# Designing an antibody Fv against a FeoA-like domain

The target is the ferrous iron transporter FeoA-like domain-containing protein from Verrucomicrobiae.

Target sequence: MSDHKSLGQLAVGESAILDEMALPEAASMRLQEMGLLPGASIRLVRRAPLGCPMEFEVAGSRLAIRVSDASNIFVQ

Starting Fv, numbered sequentially along each chain: VH: QVQLVQSGAEVKKPGASVKVSCKASGYISTNSYFHWVRQAPGQGLEWMGEINPNNGETNYNEKFNTRVTMTRDTSTSTVYMELSSLRSEDTAVYYCVLDTKVGGGPFVLYWGQGTTVTVSS VL: DIQLTQSPSFLSASVGDRVTITCSASTSVNYVEWYQQKPGKAPKLLIYTTSNLDSGVPSRFSGSGSGTEFTLTISSLQPEDFATYYCHQASGSPSTFGQGTKLEIK

All structures and binding outcomes here are model predictions, not laboratory measurements.

## 1. VH Y33P + T58D + D99R

The first mutant alters each VH CDR. The starting design has no reliable placement on the target, so VH Y33, T58 and D99 have no assignable contacts.

By the model, the mutant is less likely to bind. It too lacks a dependable pose, leaving the decline unexplained, and the starting sequence remains the working design.

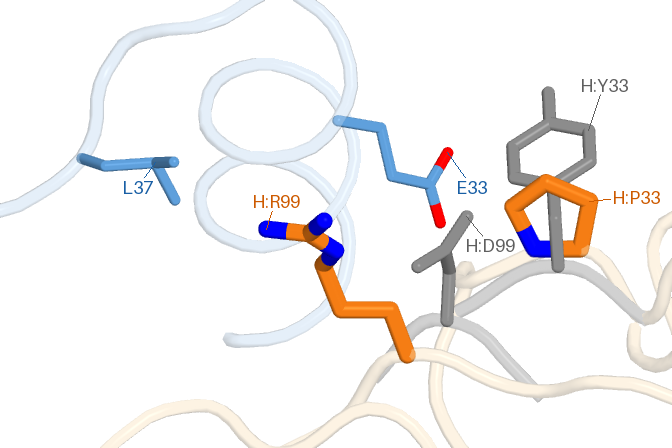
VH D99R and Y33P near target E33 and L37, with the old binder overlaid on the new pose, old side chains gray, new ones orange and target residues blue. Dashes in these pictures mark polar contacts in a single prediction; the discussion ignores those that don't recur across predictions.

## 2. VH Y33R + VL A90S

VH Y33 in CDR-H1 becomes positively charged, and VL A90 in CDR-L3 gains a hydroxyl. Neither original residue has a known partner.

The pair is predicted to be harmless but brings no gain. Docking stays uncertain, and neither mutation is kept.

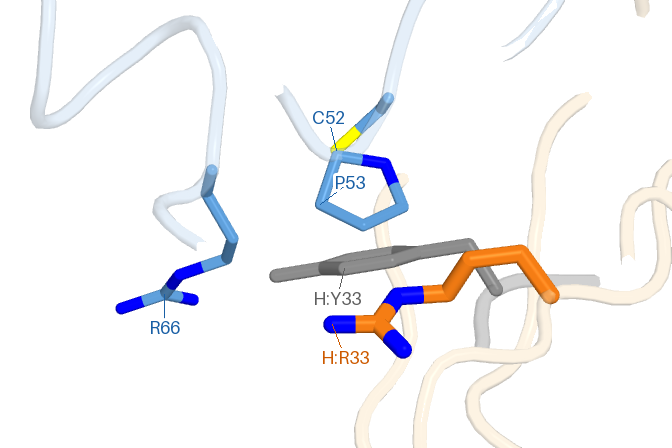
VH Y33R with target C52, P53 and R66.

## 3. VH E57G + D99Q + VL Y31N

These mutations remove acids from CDR-H2 and CDR-H3 and an aromatic ring from CDR-L1, all without established contacts.

Predicted binding is about the same, although a pose now emerges. VH Q99 lies against target A48 and P53 and hydrogen-bonds to the backbone of P49 and C52. VH G57 grazes target R66, and VL N31 grazes target R47. Visible contacts need not mean a better design, and the mutant is set aside.

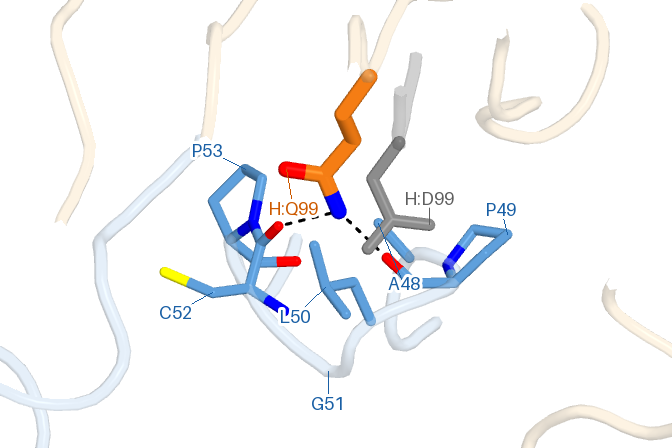
VH D99Q with target A48 through P53.

## 4. VH Y33W + H35F + VL H88Y + A90I

Larger hydrophobic or aromatic side chains enter CDR-H1 and CDR-L3, replacing residues whose partners are undefined.

The combination is predicted to be harmful and is dropped. No trustworthy pose shows which mutation is responsible.

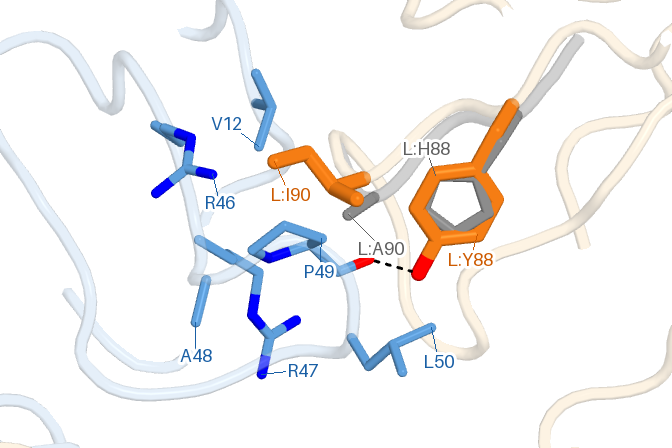
VL A90I and H88Y near target V12 and R46 through L50, with the old binder overlaid on the new pose.

## 5. VH E50Y + F107L + VL H88R

This mutant removes an acid from CDR-H2, a ring from CDR-H3 and a histidine from CDR-L3. None has a defined contact.

The model finds it less likely to bind. Its placement is also unresolved, so the cause is unclear and the working design stands.

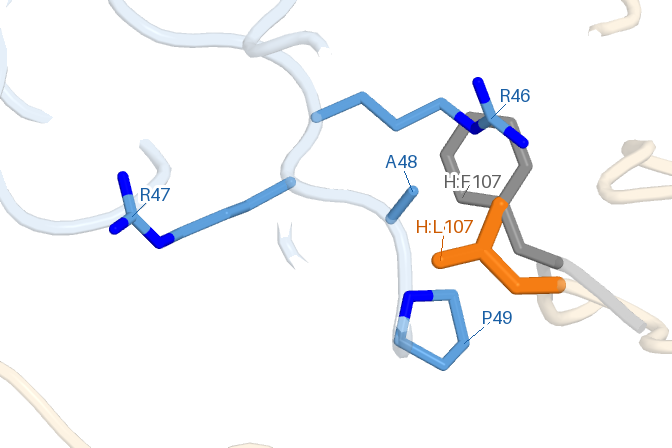
VH F107L near target R46 through P49, with the old binder overlaid on the new pose.

## 6. VL Y31E + V32L

Neighboring CDR-L1 residues, VL Y31 and V32, become glutamate and leucine. Neither has a settled position against the target beforehand.

This mutant is more likely to bind, by the model, and becomes the working design. VL E31 rests on target V12 and hydrogen-bonds to its backbone, while VL L32 makes no lasting contact. A carboxylate suits an exposed loop amide and may fix the Fv's orientation, though this pairing cannot separate the two mutations.

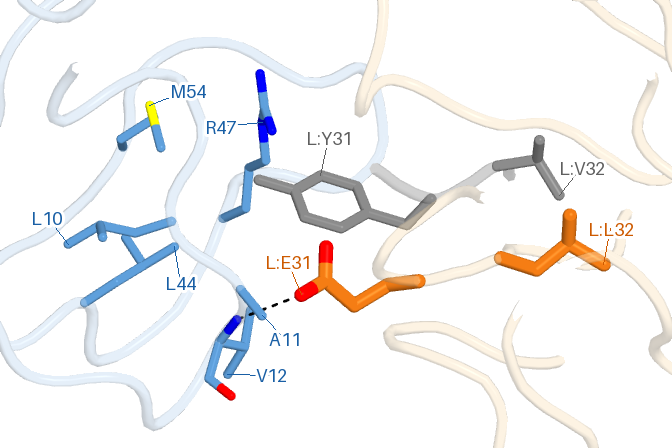
VL Y31E and V32L with target L10, A11, V12, L44, R47 and M54.

## 7. VL E31I

Isoleucine replaces VL E31, which touches target V12 and bonds to its backbone.

The mutation is predicted to be very harmful, and the reliable pose disappears. Isoleucine could cover a valine, but its side chain cannot hydrogen-bond, suggesting that the polar link matters more than hydrophobic contact. Glutamate stays.

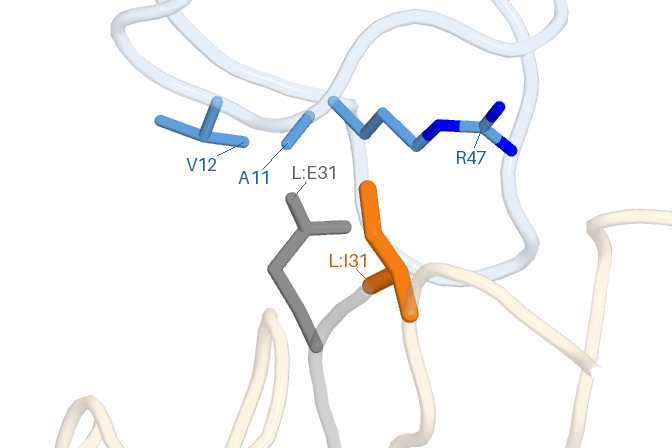
VL E31I with target A11, V12 and R47.

## 8. VL S95R

VL S95 in CDR-L3 has no steady contact and is lengthened to arginine.

The model predicts a helpful change, which is carried forward. VL R95 meets target G51 and hydrogen-bonds to the backbone of L50. Its long side chain probably reaches a loop carbonyl that serine cannot. Nearby, VL E33 gains contact with target P49 and a bond to the L50 backbone, while VH D99 loses its own bond there and its contact with target A48.

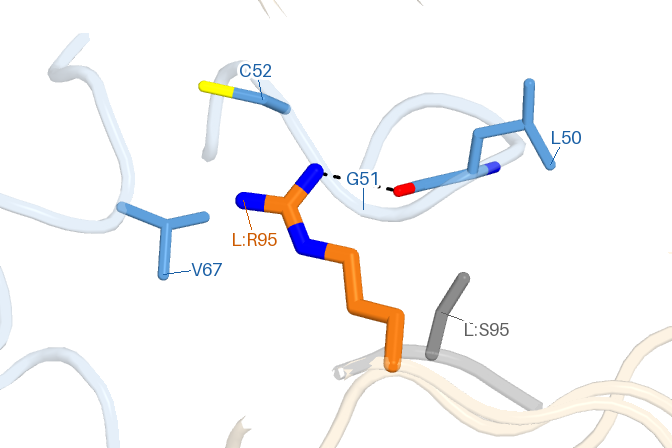
VL S95R with target L50, G51, C52 and V67.

## 9. VH G104D

Aspartate replaces VH G104, a CDR-H3 residue that only brushes target R46.

The mutation is predicted to be harmless, with no real gain, and is not adopted. VH D104 bonds to target R46 through its own backbone. No salt bridge appears, which may explain why the added charge achieves so little.

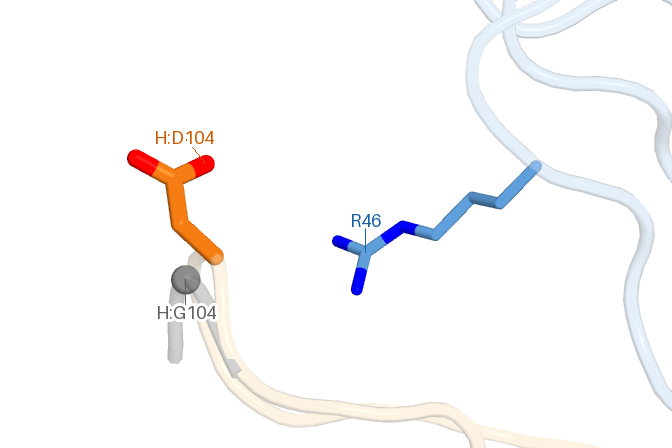
VH G104D with target R46.

## 10. VL E31L + R95I

Both positions become hydrophobic. VL E31 contacts target A11 and V12, bonding to the V12 backbone, while VL R95 touches target G51 and bonds to the L50 backbone.

By the model, binding becomes far less likely, and the mutant is discarded. It has no dependable pose. Neither new side chain can hydrogen-bond, and mutant 7 suggests that losing the glutamate could alone account for the decline.

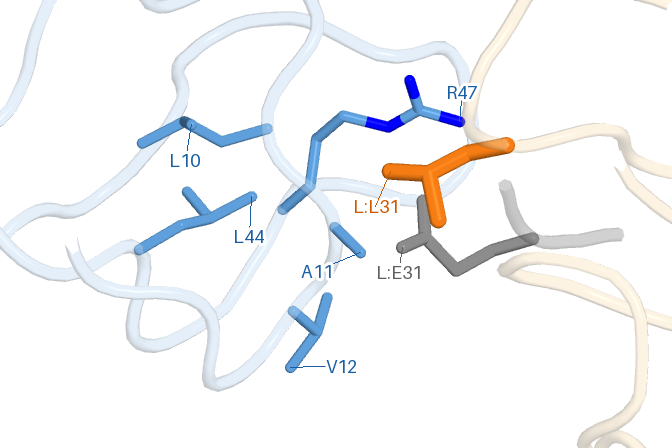
VL E31L with target L10, A11, V12, L44 and R47.

## 11. VH E57Y

Tyrosine replaces VH E57 in CDR-H2. The glutamate lies against target R66 and forms a salt bridge with it, but also sits near the like-charged target D69.

The predicted effect is severely harmful, and the docking becomes uncertain. In this background, the attraction to target R66 seems to outweigh any repulsion from D69. The working design is unchanged.

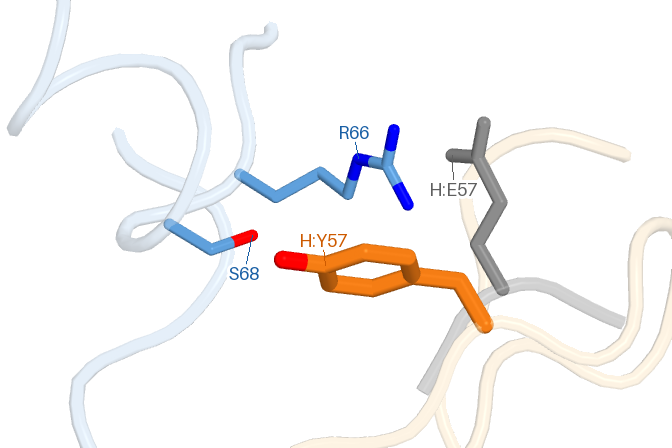
VH E57Y with target R66 and S68.

## 12. VH N31D + E57Y + G104D

Two previously tested mutations are joined by VH N31D in CDR-H1. Beforehand, VH N31 touches target A64, VH E57 pairs with target R66, and VH G104 skims target R46.

Together they are predicted to be helpful, and all three enter the working design. VH Y57 lies against target R66 and S68 and hydrogen-bonds to S68. VH D31 still touches target A64, and VH D104 hardly reaches target R46.

The contacts do not explain why tyrosine is now tolerated. Perhaps the added aspartates make up for the lost negative charge near an arginine-rich surface. Whatever the cause, single-mutation effects do not simply add.

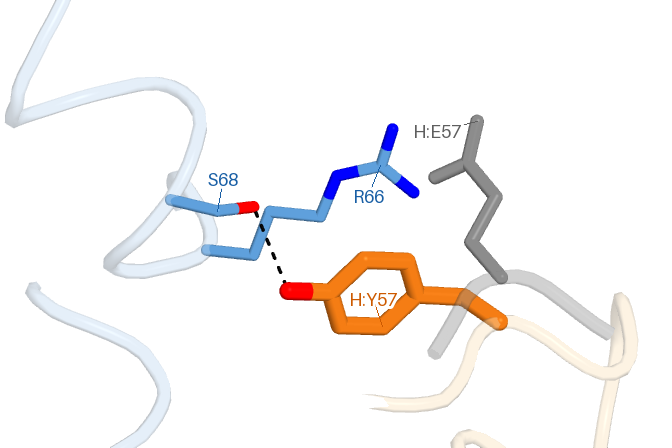
VH E57Y with target R66 and S68.

## 13. VH D31S + F107Y + VL A90S + R95K

VH D31 touches target A64, and VH F107 covers target R46, A48 and P53. The backbone of VL A90 bonds to target R47, while VL R95 bonds to the target L50 backbone and touches G51.

This mutant is less likely to bind, by the model, and is not kept. VH Y107 adds contact with target P49 and a bond to E55, and VL S90 preserves the backbone bond. However, VH S31 only grazes target P53 and A64, and VL K95 touches target L50 and G51 without a hydrogen bond. VH D99 regains its contacts as VL E33 loses its own. Losing the arginine's bond or the aspartate's charge may be responsible, but neither is isolated.

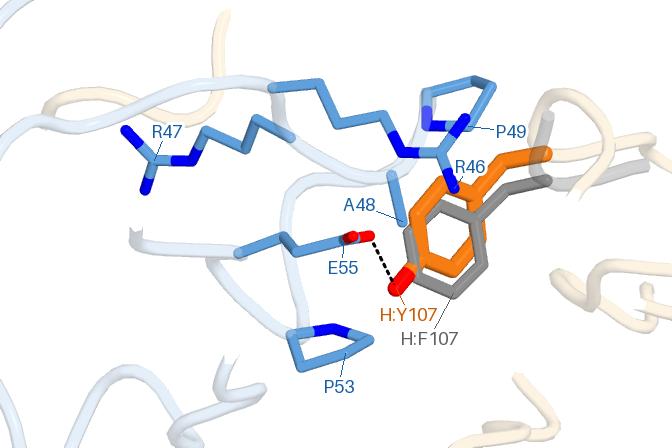
VH F107Y with target R46 through P49, P53 and E55.

## 14. VH T100H + L109D + VL H88Q + S91Y

Both CDR3 loops change. VH T100 has no steady partner, VH L109 touches target P49 and L50, VL H88 touches target L50, and VL S91 brushes target R47.

The model rates the mutant more likely to bind, so it becomes the working design. VL Q88 retains contact with target L50 and bonds to the P49 backbone, and VL Y91 reaches Q9 in a target helix. VH H100 has no lasting contact, and VH D109 only skims target P49. VH D99 now touches target A48 and P49 and takes over the L50 backbone bond from VL E33. Better hydrogen bonding around this loop is a plausible cause, though the credit belongs to the set.

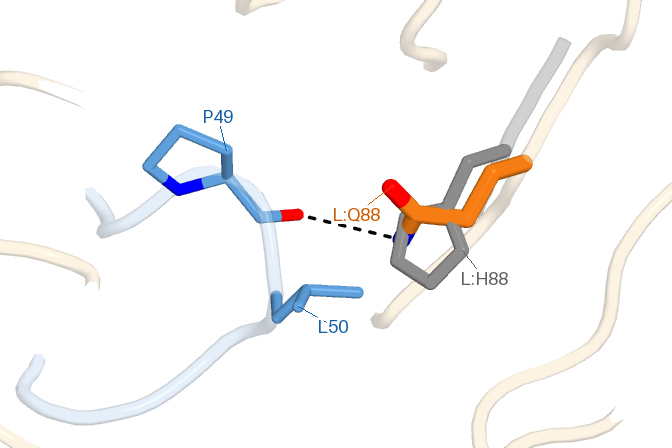
VL H88Q with target P49 and L50.

## 15. VH Y57E + V97D + VL T49M + A90V

VH Y57 contacts target R66 and bonds to S68. VH V97 and VL A90 both touch target L50, the latter also bonding to R47 through its backbone. VL T49 in CDR-L2 touches target V12.

The set is predicted to be strongly harmful and is rejected. VH E57 keeps the bond to target S68 but leaves R66, and VH D97 puts a charge against the hydrophobic target L50. VL M49 extends to target R46, VL V90 adds contact with target R47 and G51, and VH D109 settles on target P49. Meanwhile, VL N30 loses its backbone partners, target Q9 and L10, and VH D104 loses its bond to target R46. Burying a charge and crowding the loops are likely causes, but cannot be separated.

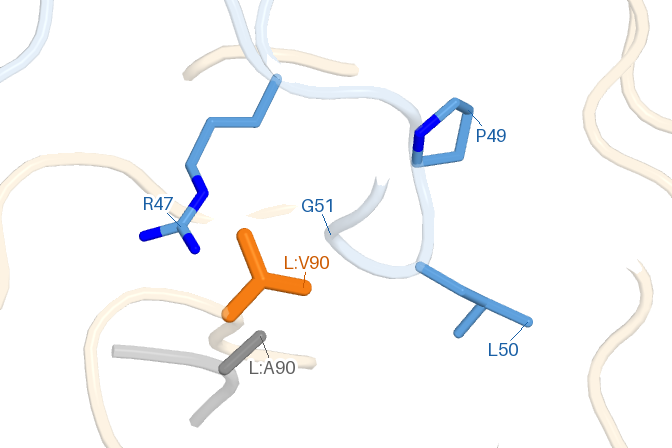
VL A90V with target R47, P49, L50 and G51.

## What the target wants

The best design is mutant 14, which carries VH N31D + E57Y + T100H + G104D + L109D and VL Y31E + V32L + H88Q + S91Y + S95R. By the model, it has a well-defined interface and is far more likely to bind than the start.

Final sequence: VH: QVQLVQSGAEVKKPGASVKVSCKASGYISTDSYFHWVRQAPGQGLEWMGEINPNNGYTNYNEKFNTRVTMTRDTSTSTVYMELSSLRSEDTAVYYCVLDHKVGDGPFVDYWGQGTTVTVSS VL: DIQLTQSPSFLSASVGDRVTITCSASTSVNELEWYQQKPGKAPKLLIYTTSNLDSGVPSRFSGSGSGTEFTLTISSLQPEDFATYYCQQAYGSPRTFGQGTKLEIK

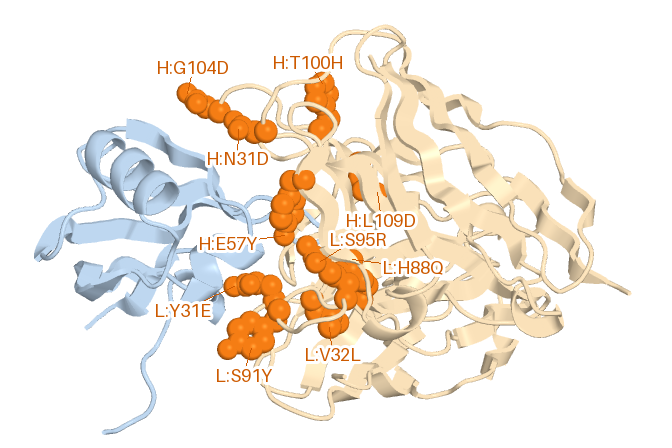
The final complex, with the target pale blue, the binder pale orange and side chains that differ from the start as orange spheres.

The predictions favor enclosing the target's A48–P53 loop with both shape and hydrogen bonds. VH Y33, H35, V97 and F107 and VL A90 supply aromatic or small nonpolar surfaces, while VH D99, VL Q88 and VL R95 bond to the loop's backbone.

A second anchor spans target Q9–V12, where VL N30 and E31 bond to the backbone and VL Y91 adds an aromatic contact. At the edges, VH K101 forms a salt bridge with target E55, and the backbone of VH D104 and G105 engages target R46. VH Y57 suits target R66 and S68, but is favored only alongside the aspartates at VH 31 and 104.

The best-supported choices are glutamate at VL 31 and arginine at VL 95. The predictions argue against hydrophobic replacement of that glutamate and, less firmly, against replacing the arginine, putting a charge at VH 97, or adding bulk at VL 49 and 90.